Nanobody variants against a TonB family protein from Microbulbifer

The starting design is a 122-residue nanobody that sets its three CDR loops against several strands and a neighbouring helix of its target, a TonB family protein from Microbulbifer. All structures and outcomes here are computed predictions, and none has been tested by experiment.

Target sequence: MKIKHFALALPLLAAAISVDAMPRLNGVKQQNVSQKYETDLTRHTLKNISYPRRAQEKGWEGEVLLKISINKKGEVQEIQVVKESNYSSLNREALRSVERANPYPAIPDELGTDTYFFTVPINFKMSG

Starting design: QVQLVESGGALVQPGGSLRLSCAASGFSVSFFTMRWYRQAPGKEREWVAGISVLRDRTSYEDSVEGRFTISRDDARNTVYLQMNSLKPEDTAVYYCTKRFFNEASRKFEDYWGQGTQVTVSS

Predicted starting complex, target first:
């Protein structure tokens, strides 16, 4: 396998705010696994969203931002609404989507943790 | 301003019942895990009960399960602890807490109310 830009990307990681990284190939591999895993978690959440019918009829839109923690098996341990929309029906649906998504995909062993925290932005937008 | 105000603590006889209330302001109780803790004289604070945002799933410490019930009323923005079959060992200051994620510490932590005294004695 060619080692192209990972070593060159190290200075960019070092220029970021205080990251936890040991700047190594292991750090890049772990970051790649974490990025893929968070994409999977977000996709898993979004699969379970439905637009509340009344909100859709009224054209109500908004964003709900959720902070979620899961255990090793992917079971939801804690959830908090970080940012609510202006509409309670959208806020409730965002929380129900997490309930329907539970359990999430298990934490990959490569991440070396028994608890994972992630943030899910849920945008309720009407198709234009 | 986030504020939690507990009330309903009283002196009761063993076997009695009380309902504690926790009135919240500055946030909606429906968006956070809410908990009750208690602290008996000379002891550490101990967790008593919790209610999750996910379908109001509840959980209890073993010694109170079956006797205590946590609930919330979103319209009044209030959390309750119904305490039945009270025993002298339930004597404590009872605290309501809001669970929140602290970005600085990267941990879920508790925001504490002021507490309400429950005394169970003949």
């Amino acid at each position: 396998m060619k080692i192209k830009h990972f070593a060159l990307a190290l200075p960019l990681l070092a220029a970021a705010i205080s990251v936890d990284a040991m700047p190594r190939l292991n750090g890049v591999k772990q970051q790649n696994v974490s990025q893929k895993y968070e994409t999977d978690l977000t996709r898993h959440t979004l699969k379970n969203i439905s637009y509340p019918r009344r909100a859709q009829e009224k054209g109500w839109e908004g964003e709900v931002l959720l902070k979620i923690s899961i255990n090793k098996k992917g079971e939801v341990q804690e959830i908090q609404v970080v940012k609510e929309s202006n509409y309670s029906s959208l806020n409730r649906e965002a929380l129900r989507s997490v309930e329907r998504a539970n359990p999430y995909p298990a934490i990959p062993d490569e991440l070396g943790t028994d608890t994972y925290f992630f943030t899910v932005p849920i945008n309720f937008k009407m198709s234009g | 301003q986030v504020q939690l105000v507990e009330s309903g603590g009283a002196l009761v006889q063993p076997g009695g019942s009380l309902r504690l209330s926790c009135a919240a302001s500055g946030f909606s109780v429906s968006f956070f895990t809410m908990r009750w803790y208690r602290q008996a004289p000379g002891k550490e604070r101990e967790w008593v009960a919790g209610i999750s945002v996910l379908r109001d799933r509840t959980s209890y410490e073993d010694s109170v399960e079956g006797r205590f019930t946590i609930s919330r009323d979103d319209a009044r923005n209030t959390v309750y602890l119904q305490m039945n079959s009270l025993k002298p060992e339930d004597t404590a200051v009872y605290y309501c807490t809001k669970r929140f994620f602290n970005e600085a510490s990267r941990k879920f932590e508790d925001y504490w109310g002021q507490g309400t005294q429950v005394t169970v004695s003949s």

Residues are numbered sequentially along each chain, not by an antibody scheme. CDR3 lies on the strands, against target Lys67, Glu78, Gln80 and Phe117. CDR1 pairs its backbone with target Val81, and CDR2 reaches from target Ile79 to Glu99 on the helix. Each candidate is made from the best design so far, initially the starting design.

1. The first candidate has phenylalanine in place of Arg55 and glutamate in place of Phe108. Arg55, in CDR2, forms a salt bridge with target Glu99, while Phe108, in CDR3, rests on target Lys67, Glu78, Gln80 and Phe117. Grafting both mutations onto the starting design is predicted to loosen its grip, and neither is kept. No reliable pose emerges. A carboxylate near target Glu78 may be unwelcome, but this candidate cannot separate the two effects.

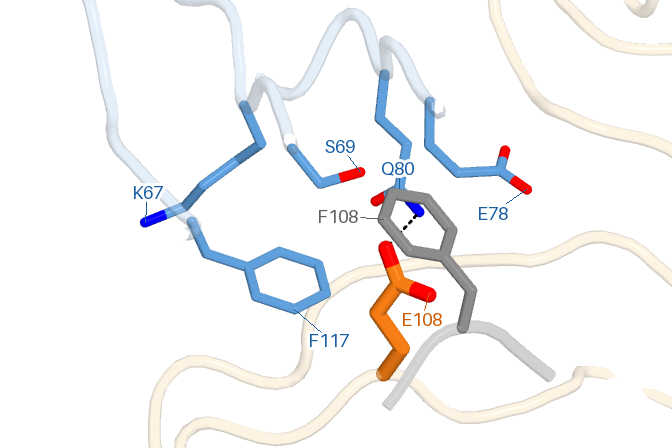
Glutamate in place of Phe108, with the old side chain gray, the new one orange, and target Lys67, Ser69, Glu78, Gln80 and Phe117 blue. These views use one predicted model apiece and draw its polar contacts as dashes; some don't hold up in repeat predictions, and the text doesn't count them.

2. Binder Arg99, in CDR3, only grazes target Glu78. Glutamine in its place gives a much worse predicted binder, with no dependable pose. So light a contact hardly explains the loss, although the arginine may offset the glutamate's charge or support the shape of CDR3.

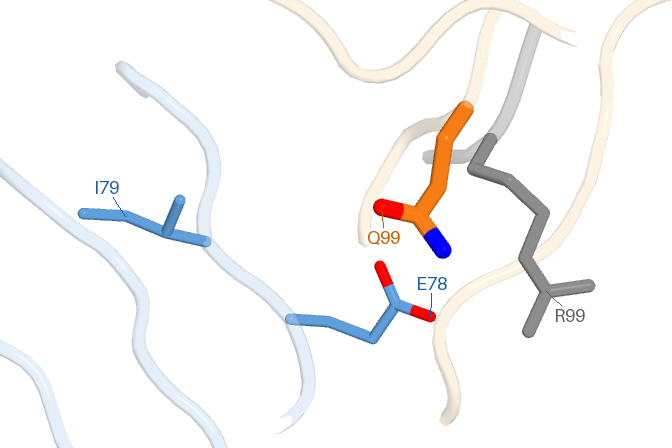
Glutamine in place of binder Arg99, beside target Glu78 and Ile79.

3. Phenylalanine in place of Arg55 now comes alone, removing the salt bridge to target Glu99. For this variant, the predicted strength of binding stays about the same, and the starting design remains the best so far. The ring lies against target Glu99 and Asn102, perhaps making up for the lost bridge. This points to Glu108 as the likely problem in candidate 1.

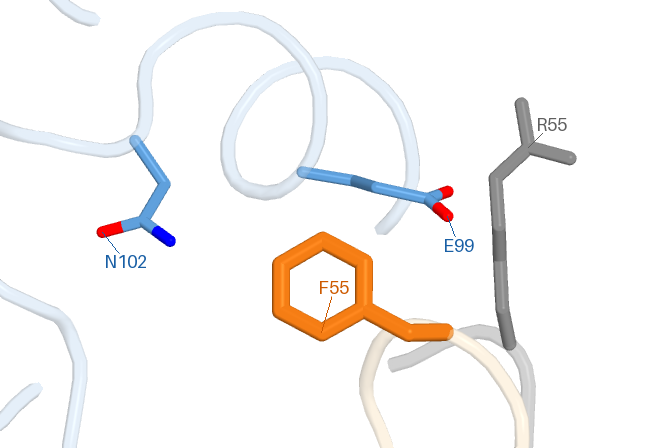
Phenylalanine in place of Arg55, with target Glu99 and Asn102.

4. Tryptophan in place of Phe108 enlarges the ring that covers target Lys67, Glu78, Gln80 and Phe117. Relative to the starting design, this candidate is predicted to bind far better, and it becomes the best design so far. Trp108 gives up target Phe117 but keeps the other partners, reaches Ile79 and Ser69, and hydrogen bonds to the serine. The indole probably suits these strands because it offers both a broad face and a hydrogen bond donor.

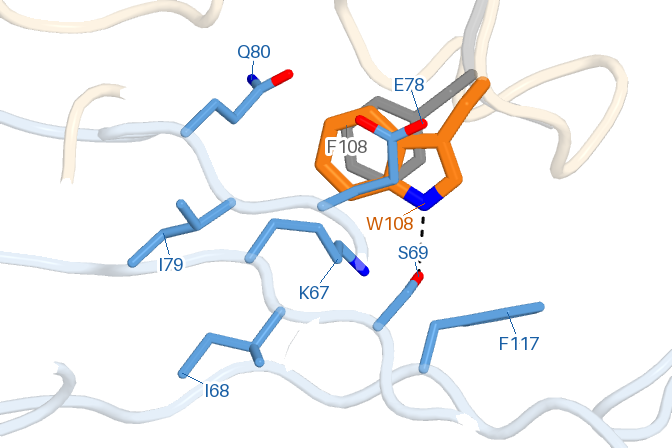
Tryptophan in place of Phe108, among target Lys67, Ser69, Glu78, Ile79, Gln80 and Phe117.

5. Arginine in place of Lys107 alters a CDR3 residue with no lasting target contact. Grafting it onto the best design so far leaves the modelled grip essentially unchanged, and it is not carried forward. The arginine finds no regular partner either, as might be expected when one long, positive side chain replaces another.

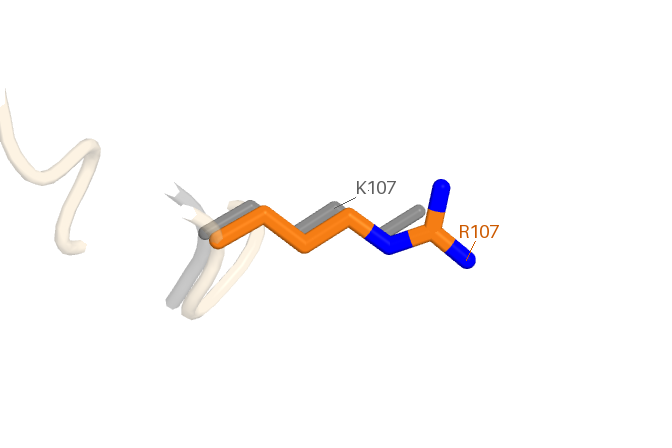
Arginine in place of Lys107, with no target residue near enough to draw.

6. Glycine in place of Arg55 removes a side chain that, in the Trp108 design, sits near the like charge of target Arg96. The prediction is a better binder, which becomes the best design so far. Gly55 has no stable contact, but the pose shifts, and binder Leu54 leaves target Ile79 and gains Leu95 and Arg96. Relief of repulsion may help. Phenylalanine also removed the charge without a gain, though in the starting design, so glycine's small size or flexibility may matter too.

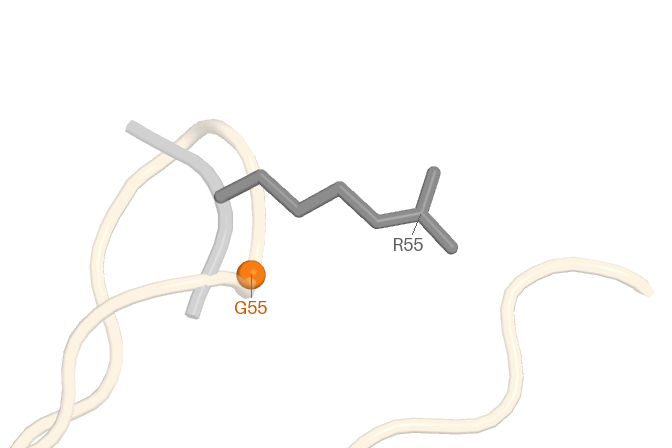
Glycine in place of Arg55, with the old binder laid onto the new pose and no target residue close enough to show.

7. Phenylalanine in place of Trp108 restores the original ring where the indole spans the strands and hydrogen bonds to target Ser69. For this variant, computed binding weakens sharply, so Trp108 stays. Phe108 touches target Ser69 and Phe117 but lacks the hydrogen bond and the Ile79 contact. Elsewhere, binder Leu54 loses target Glu99 and binder Arg106 loses target Phe117, suggesting that tryptophan helps seat the wider interface.

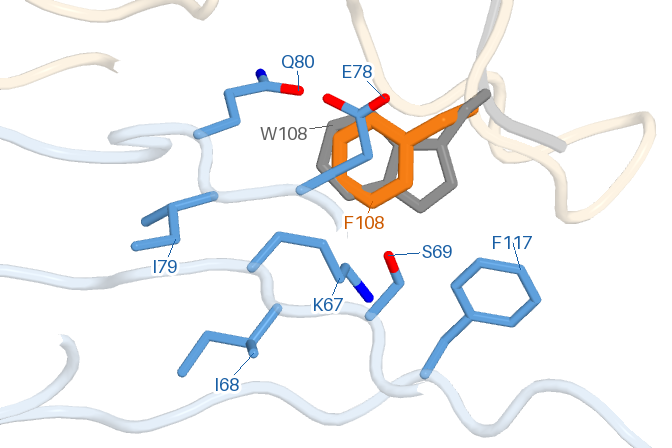
Phenylalanine in place of Trp108, among target Lys67, Ser69, Glu78, Ile79, Gln80 and Phe117.

8. Tyrosine in place of Phe31 adds a hydroxyl to the CDR1 residue that pairs its backbone with target Val81 and leans on Val81 and Glu84. Relative to the best design so far, it is expected to bind worse and is dropped. Tyr31 keeps those contacts and adds hydrogen bonds to target Glu84 and Asn91, but the pose moves and binder Arg106 leaves target Phe117. The new bonds may not repay that movement or the cost of stripping water from the hydroxyl.

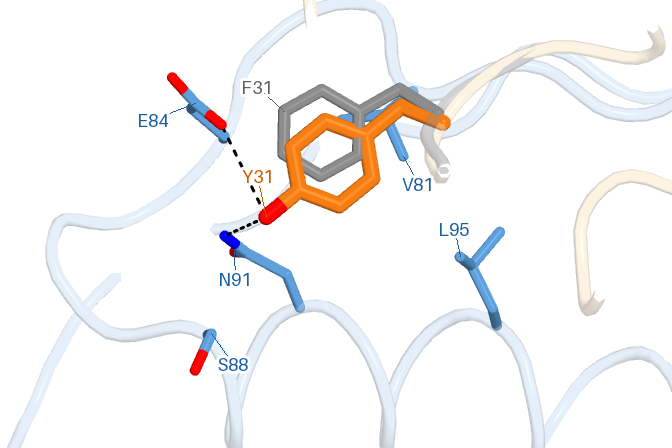
Tyrosine in place of Phe31, with the old binder laid onto the new pose, near target Val81, Glu84, Asn91 and Leu95.

9. This candidate combines methionine in place of Phe31 with isoleucine in place of Leu54. Phe31 touches target Val81 and Glu84, while Leu54, in CDR2, meets the target helix at Leu95, Arg96 and Glu99. Grafting the pair onto the best design so far loosens its predicted grip. Met31 retains the old contacts, whereas Ile54 keeps target Glu99 but trades Leu95 and Arg96 for Ile79. The missing ring, poorer packing on the helix, or both could be responsible.

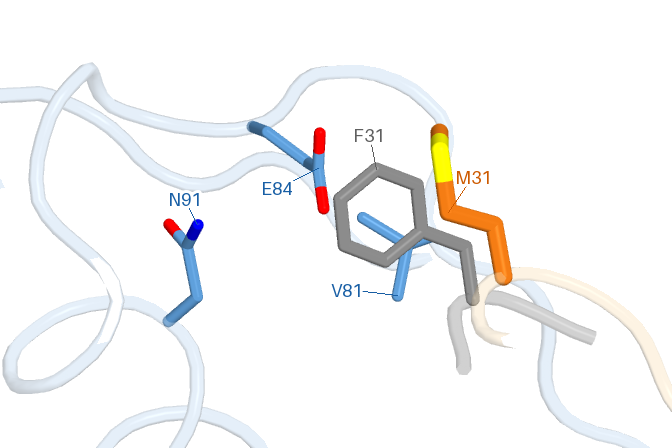
Methionine in place of Phe31, with target Val81, Glu84 and Asn91.

10. Phe101, in CDR3, sits against target Lys67 and Phe117 and makes a backbone hydrogen bond to target Gln80. Arginine in its place yields a far worse binder in the prediction. The complex is too uncertain for contacts to be read. Loss of the aromatic ring is a plausible cause, perhaps compounded by a positive charge beside target Lys67.

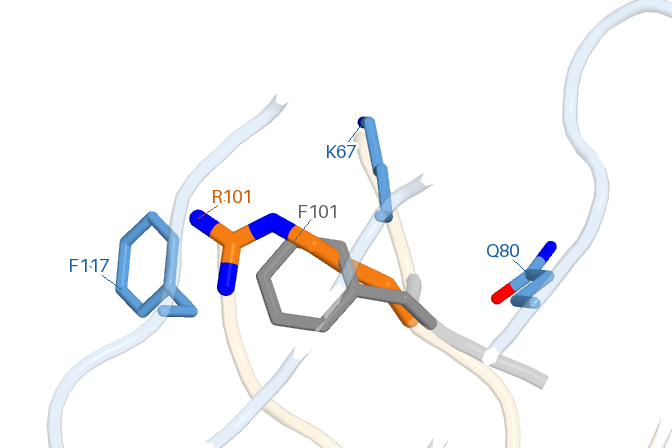
Arginine in place of Phe101, with target Lys67, Gln80 and Phe117.

11. Threonine in place of Trp108 puts a small, branched side chain where the indole covers target Lys67, Ser69 and Glu78 through Gln80. For this variant, the modelled strength of binding shrinks greatly, and no trustworthy pose is found. Threonine can donate a hydrogen bond, but it is probably too short to cover the same surface.

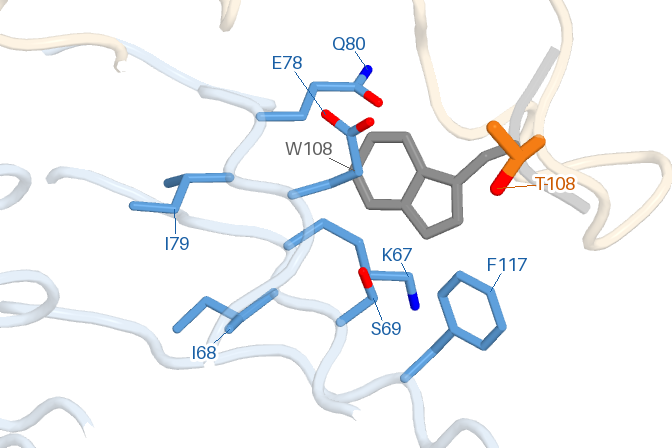
Threonine in place of Trp108, near target Lys67, Ser69, Glu78, Ile79 and Gln80.

12. Proline in place of Trp108 changes the same contact with the strands, including the bond to target Ser69. Relative to the best design so far, it is predicted to bind far worse, and its placement is uncertain. Besides removing the indole, proline restricts the backbone and may distort CDR3.

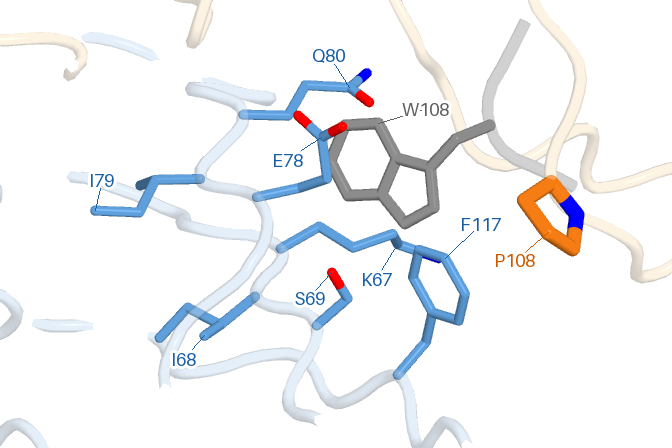
Proline in place of Trp108, near target Lys67, Ser69, Glu78, Ile79 and Gln80.

13. CDR1 now takes tyrosine in place of Phe31 and histidine in place of Phe32. The first old ring contacts target Val81 and Glu84, and the second target Gln80. Grafting both onto the best design so far greatly loosens the computed grip. Tyr31 touches target Val81, Glu84, Asn91 and Leu95 but loses the backbone pairing, and His32 leaves Gln80 and merely brushes Val81. Binder Arg99 and Arg106 also lose their packing against target Glu78 and Phe117, respectively. The drop exceeds that for Tyr31 alone, so His32 probably adds to the damage.

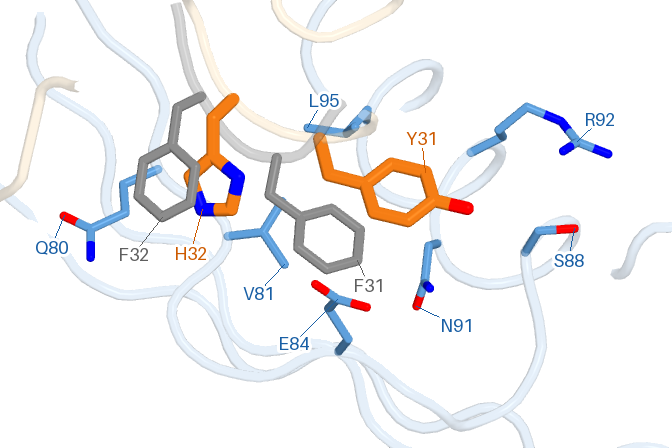
Tyrosine in place of Phe31 and histidine in place of Phe32, with target Gln80, Val81, Glu84, Asn91 and Leu95.

14. Aspartate in place of Trp108 brings a short, acidic side chain to the patch around target Lys67, Ser69 and Glu78. The predicted result is a much poorer binder that cannot be placed with confidence. Repulsion from target Glu78 may contribute, but uncharged replacements also fare badly, so losing the indole is the simpler explanation.

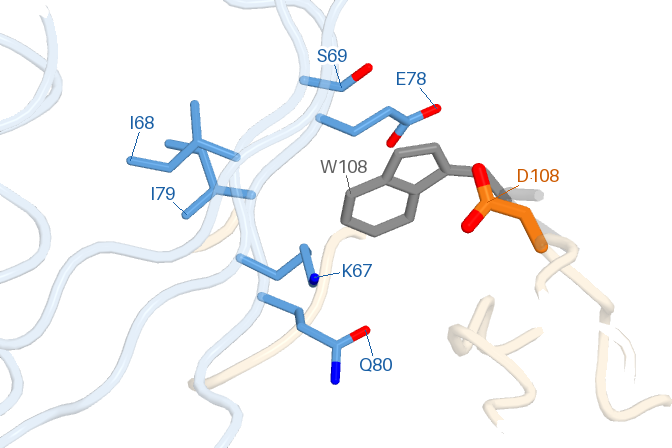
Aspartate in place of Trp108, with the variant laid onto the earlier design's pose, near target Lys67, Ser69, Glu78 and Gln80.

15. This candidate has lysine in place of Arg57 and arginine in place of Lys107. Arg57, in CDR2, forms a salt bridge with target Glu99, while Lys107 has no consistent partner. For this variant, the predicted strength of binding grows, and both mutations enter the best design so far. Lys57 keeps the bridge and Arg107 still lacks a steady contact, so the contacts do not explain the gain. Arg107 alone was neutral in an earlier design, which hints at Lys57, but that mutation is not tested by itself.

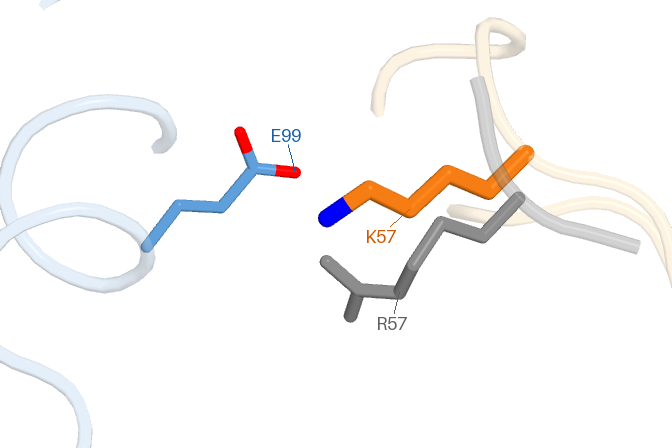
Lysine in place of Arg57, beside target Glu99.

16. Serine in place of Phe101 puts a small, polar group where the ring meets target Lys67 and Phe117. Relative to the best design so far, it is expected to bind far worse, and no reliable pose results. Serine is uncharged, which suggests that the missing ring, and not just the added charge, also matters in candidate 10.

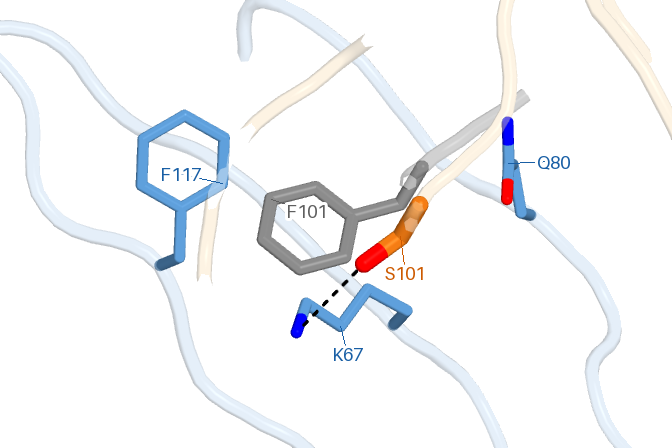
Serine in place of Phe101, with target Lys67, Gln80 and Phe117.

17. Leucine in place of Phe101 offers an aliphatic side chain to the ring's partners, target Lys67 and Phe117. Grafting it onto the best design so far severely weakens the predicted grip, again leaving the pose unresolved. Hydrophobicity alone seems insufficient, and the site probably needs the size and flat face of a ring.

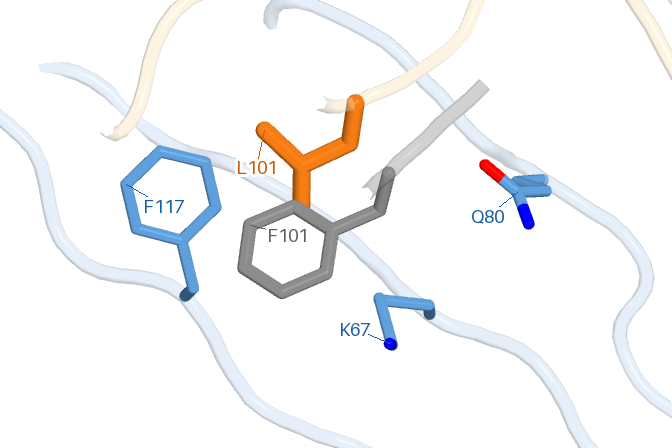
Leucine in place of Phe101, with target Lys67, Gln80 and Phe117.

The best design overall is candidate 15, which carries Gly55, Lys57, Arg107 and Trp108. It is predicted to bind far better than the starting design, and its interface is modelled with confidence.

Final design: QVQLVESGGALVQPGGSLRLSCAASGFSVSFFTMRWYRQAPGKEREWVAGISVLGDKTSYEDSVEGRFTISRDDARNTVYLQMNSLKPEDTAVYYCTKRFFNEASRRWEDYWGQGTQVTVSS

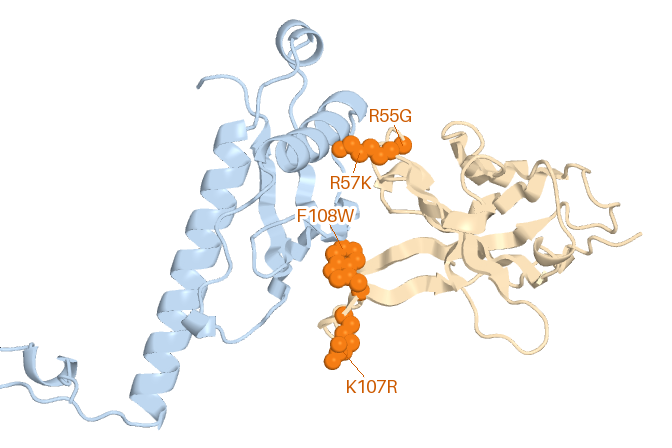
The whole final complex, with the target pale blue, the binder pale orange, and the side chains that differ from the start as orange spheres.

Against this target, the predictions favor aromatic side chains on the strands. Binder position 108 does best with tryptophan, which covers target Lys67 and Glu78 through Gln80 and hydrogen bonds to Ser69. Position 101 calls for phenylalanine against target Lys67 and Phe117. Small or charged residues are best avoided at both, and even phenylalanine at 108 or leucine at 101 falls well short. In CDR1, Phe31 and Phe32 are preferred to the more polar rings tried, with the backbone pairing to target Val81 intact.

Around this core, the predictions favor positive side chains facing acidic ones: binder Arg99 at target Glu78, and binder Lys57, adopted together with Arg107, at target Glu99. Beside the helix, they favor glycine over arginine at binder position 55, which keeps a positive charge away from target Arg96, with binder Leu54 lying along the helix.